# A minibinder for a CooT family nickel-binding protein

The target is a CooT family nickel-binding protein from Candidatus Bathyarchaeota archaeon.

Target sequence: MCLLKVYLDDYGGRRLIATDVALIIREDDGFRVKLLEPNRDILLRKVTLQILDALNSLIVFKSSE

Starting binder sequence: GYLPVIIIEDENGNVMAIPHGSYKNGRYSGAEIEKKFKNYVIRAVPAKSKNYKKLEKLAEKLDAAKSKKEAEKVEKKMEKLGKKILKEYQQ

Structure prediction before any mutation:
């Protein structure tokens, strides 16, 4: 089962930070990437949403700093 | 088989958009999403191949729409299909 791939693009380059992601929540101060295990969410702060590619099932966040 | 469908929801879980289509146009850039939606959720749902194919045909009709009224009609059909796909997955 292939769901979303999540990338973070920062000063070190673009890297894959999660796979098979089913849920991403926009919050006031960033994004919450929900993982299968409870309490294993990835909190992305000081990032902007750069790309949502529904055909290739991927999302790219870019670090603001 | 199954293929992932991406759904944009509001904070209450209502389907707001199905960003299915060509990313080549910049149609679903982060800037566009942030401009249109607030407090949204992005959900990926595995959909049966036949439902995915129906969604692709609706997306083609949306791209070919010649009026705002026609486009709105197709968008409502895509939202209904998205809700069906989501409901089937959550059962």
């Amino acid at each position: 089962m292939c769901l979303l791939k999540v990338y973070l693009d920062d000063y070190g380059g673009r890297r894959l930070i999660a796979t098979d992601v089913a849920l991403i929540i926009r919050e006031d101060d960033g994004f919450r990437v929900k993982l299968l295990e409870p309490n294993r969410d990835i909190l992305l702060r000081k990032v902007t949403l750069q790309i949502l590619d529904a055909l290739n099932s991927l999302i790219v966040f870019k670090s603001s700093e | 088989g199954y293929l992932p469908v991406i759904i944009i929801e509001d904070e209450n879980g209502n389907v707001m958009a199905i960003p299915h289509g060509s990313y080549k146009n910049g149609r679903y850039s982060g800037a566009e999403i942030e401009k249109k939606f607030k407090n949204y959720v992005i959900r990926a749902v595995p959909a049966k191949s036949k439902n995915y194919k129906k969604l692709e045909k609706l997306a083609e009709k949306l791209d070919a729409a010649k009026s705002k009224k026609e486009a709105e009609k197709v968008e409502k059909k895509m939202e209904k299909l998205g809700k069906k796909i989501l409901k089937e997955y959550q059962q």

All structures and outcomes here are computed predictions, and none has been tested by experiment.

## Helix 1 and its neighbors

The modeled complex suggests that A31S leaves binding about the same as in the starting design. Binder Ala31, in helix 1, only grazes target Leu49, and serine does likewise, so the added hydroxyl probably has little to gain or disturb. The starting design remains the template, meaning the best design so far, on which each new one is built and judged.

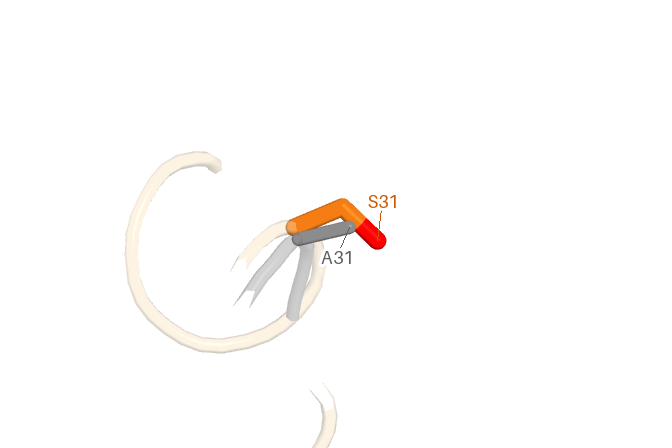
A31S, with the old side chain in gray and the new one in orange; target residues are blue in close-ups, but none is near enough to appear here. These views use one predicted model apiece and draw its polar contacts as dashes; the text counts only contacts that most of the models share.

Taken together, I6M and I42K are predicted to disfavor binding strongly. In the template, binder Ile6 rests against target Leu4, Leu52 and Ala54, while binder Ile42 touches the same Leu52 and pairs its backbone with target Ile24. The edited binder cannot be placed reliably on the target. A charged lysine in these greasy surroundings is a plausible cause, though the methionine may contribute.

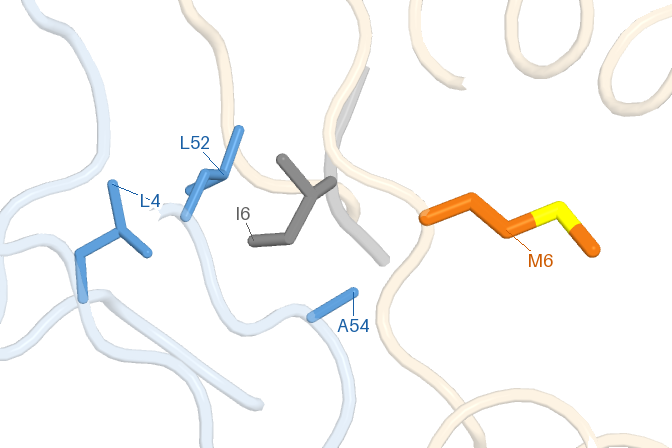
I6M beside target Leu4, Leu52 and Ala54.

The E34K substitution reduces predicted affinity for the target. Binder Glu34 reaches from helix 1 to form a salt bridge with target Arg26. Lysine puts a positive charge beside that arginine, probably turning attraction into repulsion. A new backbone hydrogen bond between binder Lys38 and target Arg26 does not appear to compensate.

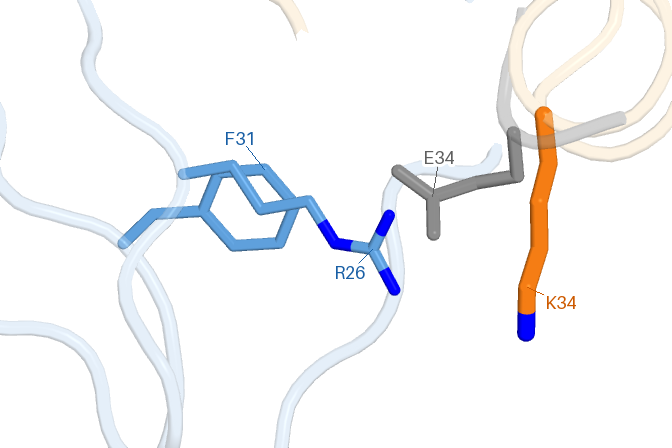
E34K with target Arg26 and Phe31.

Carrying E34M, the binder is expected to bind less well than the template. Methionine lies against target Arg26, Thr48 and Leu49 but cannot form the salt bridge, and binder Ala44 loses touch with target Leu3. Since a neutral side chain also falls short, the negative charge itself seems to be worth more than extra packing.

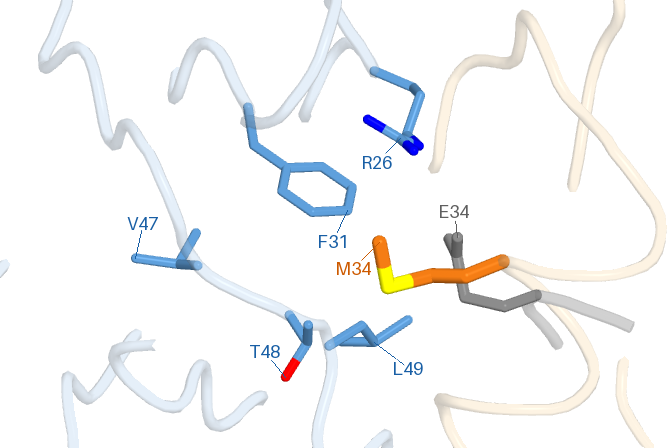
E34M among target Arg26, Phe31, Val47, Thr48 and Leu49.

The form with I33F and N39Y is predicted to grip the target far less tightly. Binder Ile33 nestles against target Leu49 and Leu52, whereas phenylalanine finds no lasting contact. In the binder's nearby loop, Tyr39 leans on target Asp28 and hydrogen-bonds to it, where asparagine hardly reached. Binder His20 picks up target Leu55, but binder Pro4 and Ala44 leave target Leu3. The lost isoleucine packing may outweigh the gains, although neither edit is tested alone.

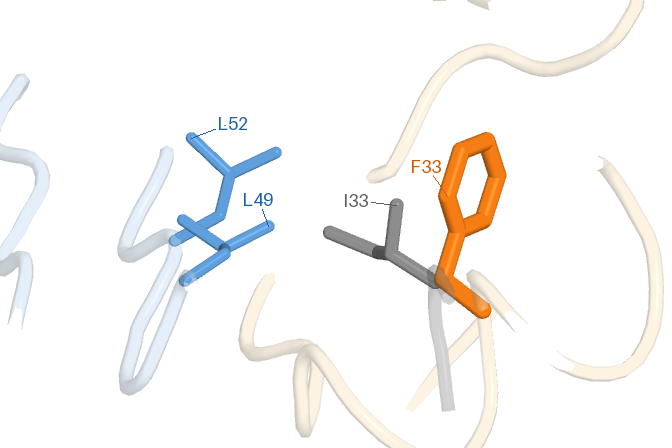
I33F opposite target Leu49 and Leu52.

## Strand 3 and the loops

The modeled complex suggests that Y28I tightens binding relative to the template. Binder Tyr28, in strand 3, holds target Leu52 through a backbone hydrogen bond. Isoleucine keeps that bond and adds side-chain contact with the leucine. Its branched, nonpolar shape suits both a strand and a hydrophobic neighbor, which may explain the gain.

The effects spread, too. Binder Ile18 meets target Ala54, and binder His20 touches target Cys2 and hydrogen-bonds to the target's Ala54 backbone. Binder Pro4, Val41 and Ile42 give up contacts with target Leu3, Leu23 and Leu52, respectively. Y28I is carried forward as the new template.

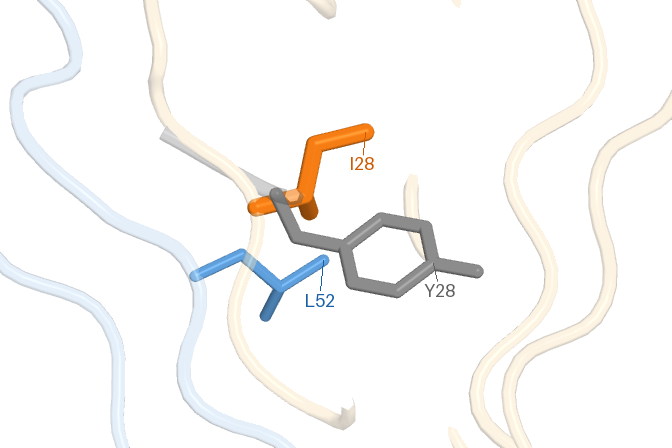
Y28I next to target Leu52.

Taken on its own, Y40G is predicted to weaken binding sharply. Binder Tyr40 sits in a loop, with its side chain against target Arg26 and Phe31 and its backbone hydrogen-bonded to that arginine. Glycine preserves only the backbone bond. The ring's packing therefore looks important, and glycine may also make the loop floppier.

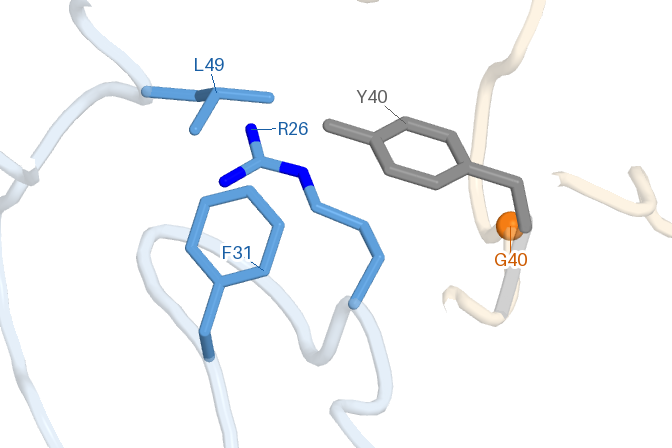
Y40G with target Arg26, Phe31 and Leu49.

The G21E substitution is roughly neutral for predicted affinity. Binder Gly21, in another loop, only brushes target Leu55, and glutamate makes no persistent contact. The new charge probably stays in water, where it neither helps nor hinders. The template keeps its glycine.

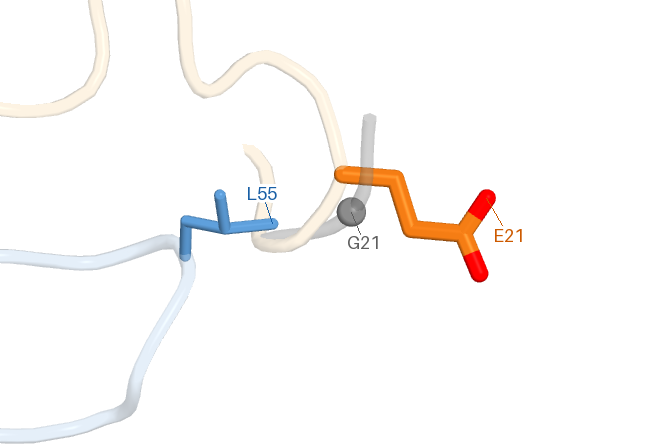
G21E near target Leu55.

Carrying G26D and E34T, the binder has weaker predicted binding than the template. Binder Asp26 retains the loop's backbone hydrogen bond to target Ala54, but binder Thr34 scarcely reaches target Arg26, and the salt bridge is gone. Binder Ile18 and Ile42 settle against target Leu52, while binder His20 lets go of target Cys2 and Ser57. Losing the salt bridge fits the earlier results at position 34, though G26D may share the cost.

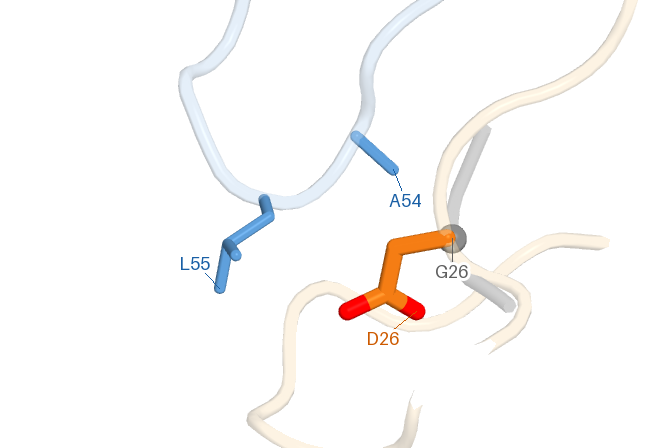
G26D alongside target Ala54 and Leu55.

## Along strand 4

The form with I42V and V45A is expected to hold the target less tightly. Binder Val42 keeps the backbone bond to target Ile24 and touches target Leu52, while binder position 45 skims target Met1 before and after. Elsewhere, binder Val41 regains target Leu23, and binder Arg27 loses its salt bridge with target Asp53. That loss may matter, but the contacts at the edited positions do not explain the drop.

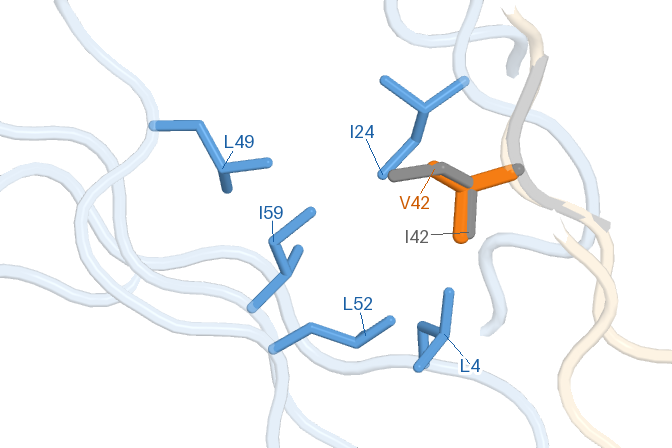
I42V among target Leu4, Ile24, Leu49, Leu52 and Ile59.

The modeled complex suggests that I18V with P46V makes little difference to binding. Binder Val18, in strand 2, still meets target Ala54, and binder Val46, in strand 4, still meets target Met1, although binder Ile6 slips away from target Leu4. A modest nonpolar side chain seems sufficient at both sites. Neither edit is kept.

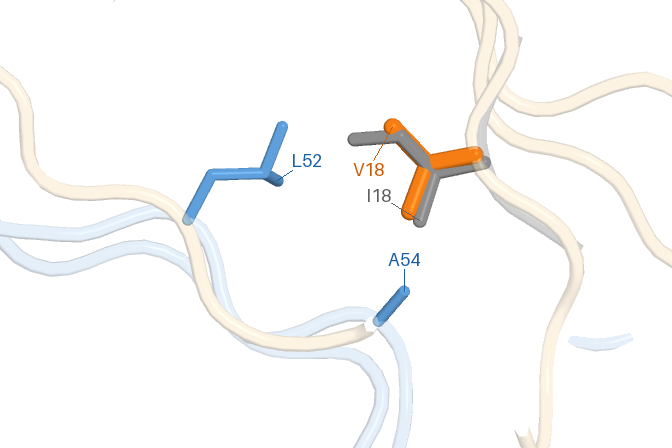
I18V facing target Leu52 and Ala54.

On its own, A44L is predicted to be about neutral for binding. Binder Ala44 touches target Ala22 and pairs with its backbone, and leucine extends that reach to target Leu3 and Leu4. Binder Gly21 takes over from His20 in hydrogen-bonding to the target's Ala54 backbone, while binder Ile6 and Ile8 lose target Leu4 and Leu52, respectively. The gains and losses may cancel, and the template stays as it is.

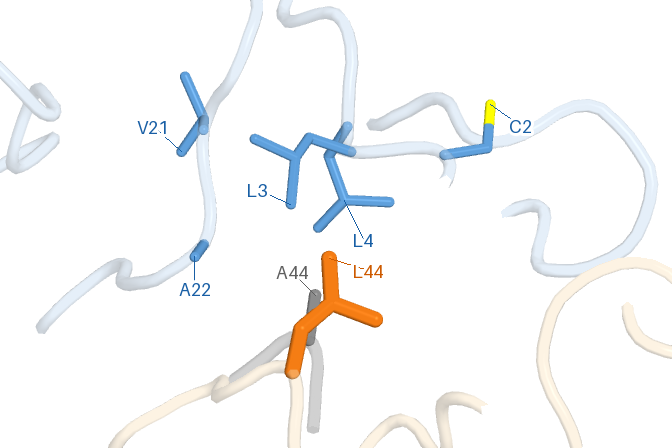
A44L with target Cys2, Leu3, Leu4, Val21 and Ala22.

## Where helix 1 meets target Leu49 to Leu52

The I33R substitution greatly reduces predicted affinity. Where binder Ile33 fits against target Leu49 and Leu52, arginine makes only glancing contact with the latter. The whole binder shifts, gaining some contacts but pulling its Ile8, Ile18 and His20 away from target Leu52, Ala54 and Cys2. Together with the design containing I33F, this suggests a site suited to a compact aliphatic side chain.

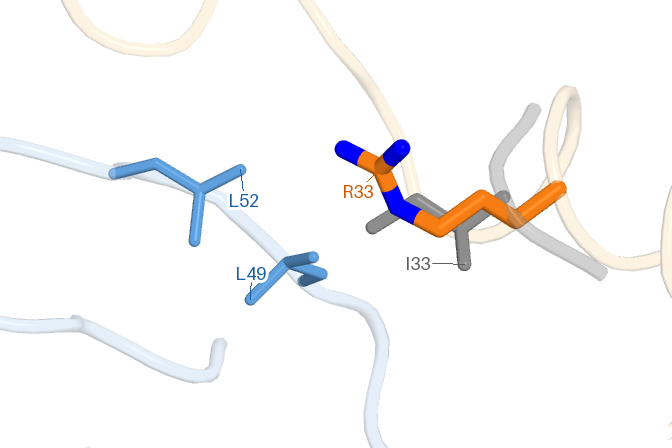
I33R near target Leu49 and Leu52, with the old binder laid onto the new pose.

Carrying G30L, the binder is expected to bind far more weakly than the template. Binder Gly30 makes a backbone hydrogen bond with target Gln50. Leucine presses against target Leu49 and Gln50, but the bond disappears, as do the same contacts of binder Ile8, Ile18 and His20. Having no side chain here probably lets the two backbones approach closely.

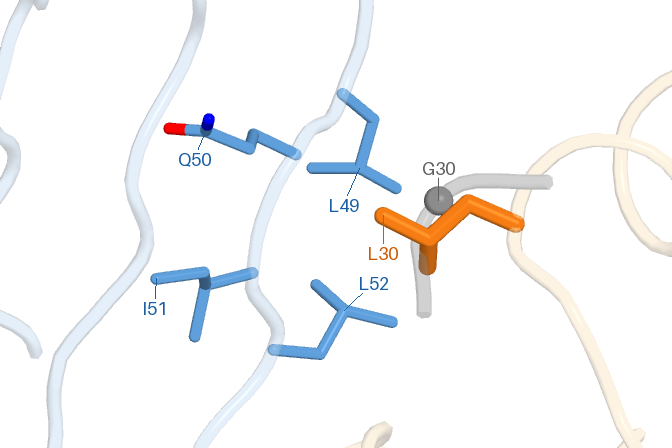
G30L against target Leu49, Gln50, Ile51 and Leu52.

The form with G30Q and I42K is predicted to grip the target much less tightly. In the template, these binder positions make backbone hydrogen bonds with target Gln50 and Ile24. No dependable arrangement emerges for the edited complex, so its contacts are unknown. Bulk at position 30 and charge at position 42 are both plausible causes, each in line with an earlier design.

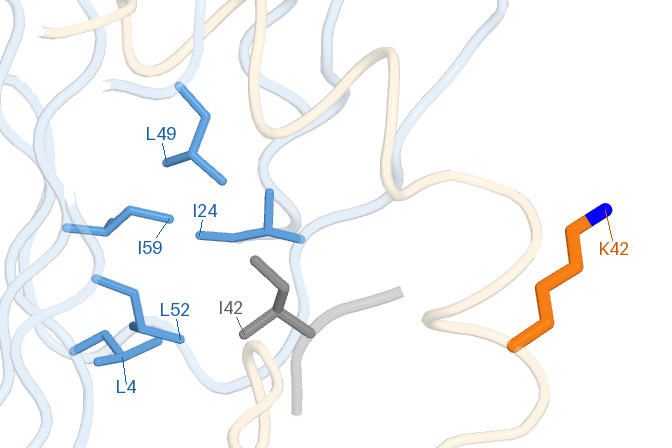
I42K laid onto the earlier design's pose, with target Leu4, Ile24, Leu49, Leu52 and Ile59.

## Around the target's Ala54 and N terminus

The modeled complex suggests that I18W with A44Y loosens binding. Binder Trp18 gives up isoleucine's contact with target Ala54 and only skims target Leu52. Binder Tyr44 keeps its backbone bond and spreads across target Cys2, Leu3, Leu4 and Ala22. However, binder Ile6 and Pro46 lose target Leu4 and Met1, and binder His20 loses its bond to target Ala54. Either large ring, or both, may be displacing useful contacts.

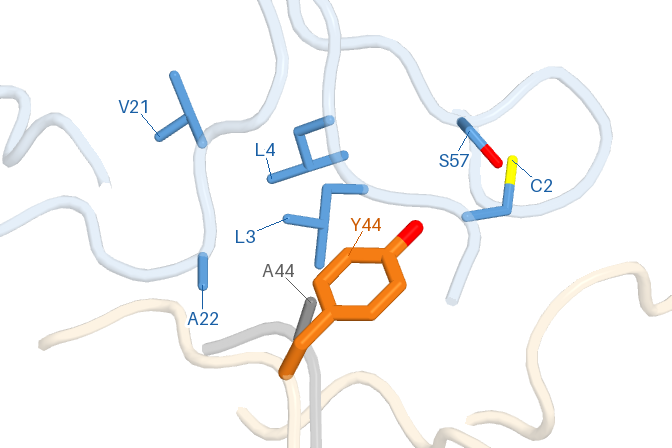
A44Y among target Cys2, Leu3, Leu4, Val21, Ala22 and Ser57.

Taken together, I18K and E34K are predicted to disfavor binding heavily. Neither lysine keeps hold of the target, so the packing against target Ala54 and the salt bridge to target Arg26 both vanish. The binder moves, and its His20 leaves target Cys2 and Ser57. E34K alone costs less on the earlier template, which suggests that a charge at the nonpolar position 18 adds to the damage.

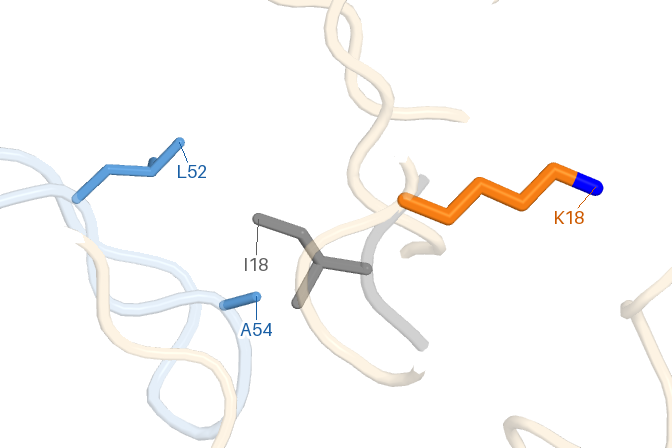
I18K with target Leu52 and Ala54.

The paired H20A and A44V substitutions enhance predicted affinity. Binder Val44 keeps the backbone bond and packing with target Ala22 and adds target Leu3 and Leu4, though binder Ile6 loses that Leu4. Binder Ala20 only grazes target Ala54, giving up histidine's contact with target Cys2 and its hydrogen bonds to target Ala54, Leu55 and Ser57. Binder Gly21 now pairs with the target's Ala54 backbone.

A44L makes much the same new contacts without a predicted gain, so these alone do not explain the result. Valine may suit the strand better than leucine, or a smaller residue 20 may let the loop settle. Both edits are kept, and neither can be credited alone.

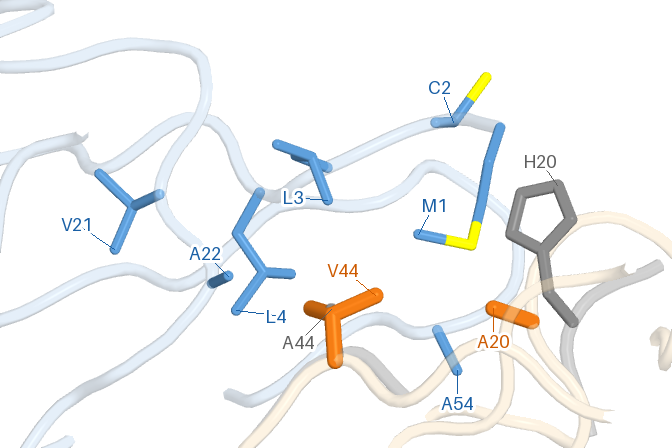
A44V and H20A with target Met1, Cys2, Leu3, Leu4, Val21, Ala22 and Ala54.

## The whole interface

The best design of the series carries H20A, Y28I and A44V, and is predicted to bind far better than the starting design.

Final binder sequence: GYLPVIIIEDENGNVMAIPAGSYKNGRISGAEIEKKFKNYVIRVVPAKSKNYKKLEKLAEKLDAAKSKKEAEKVEKKMEKLGKKILKEYQQ

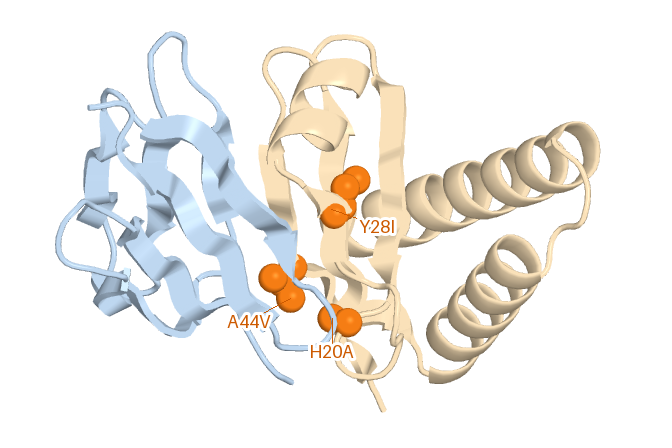
The final complex, with the target in pale blue, the binder in pale orange and the side chains that differ from the start as orange spheres.

The predictions favor a binder that pairs its backbone with two stretches of the target. Binder Tyr40, Ile42 and Val44 bond to target Arg26, Ile24 and Ala22. Binder Gly30 and Ile28 bond to target Gln50 and Leu52, and binder Gly21 and Gly26 to target Ala54.

Around those bonds, they favor compact hydrophobic side chains on the binder: isoleucine at 28 and 33 against target Leu52, isoleucine retained at 42, isoleucine or valine at 18, and valine at 44 together with alanine at 20. Target Arg26 is best served by the charge of binder Glu34 and the ring of binder Tyr40, while binder position 30 does best as glycine.

They disfavor removing that charge or that ring, adding bulk at 30, and putting arginine at 33. Lysine at 18 or 42 and large aromatics at 18, 33 or 44 also look worth avoiding, though that evidence comes only from paired edits.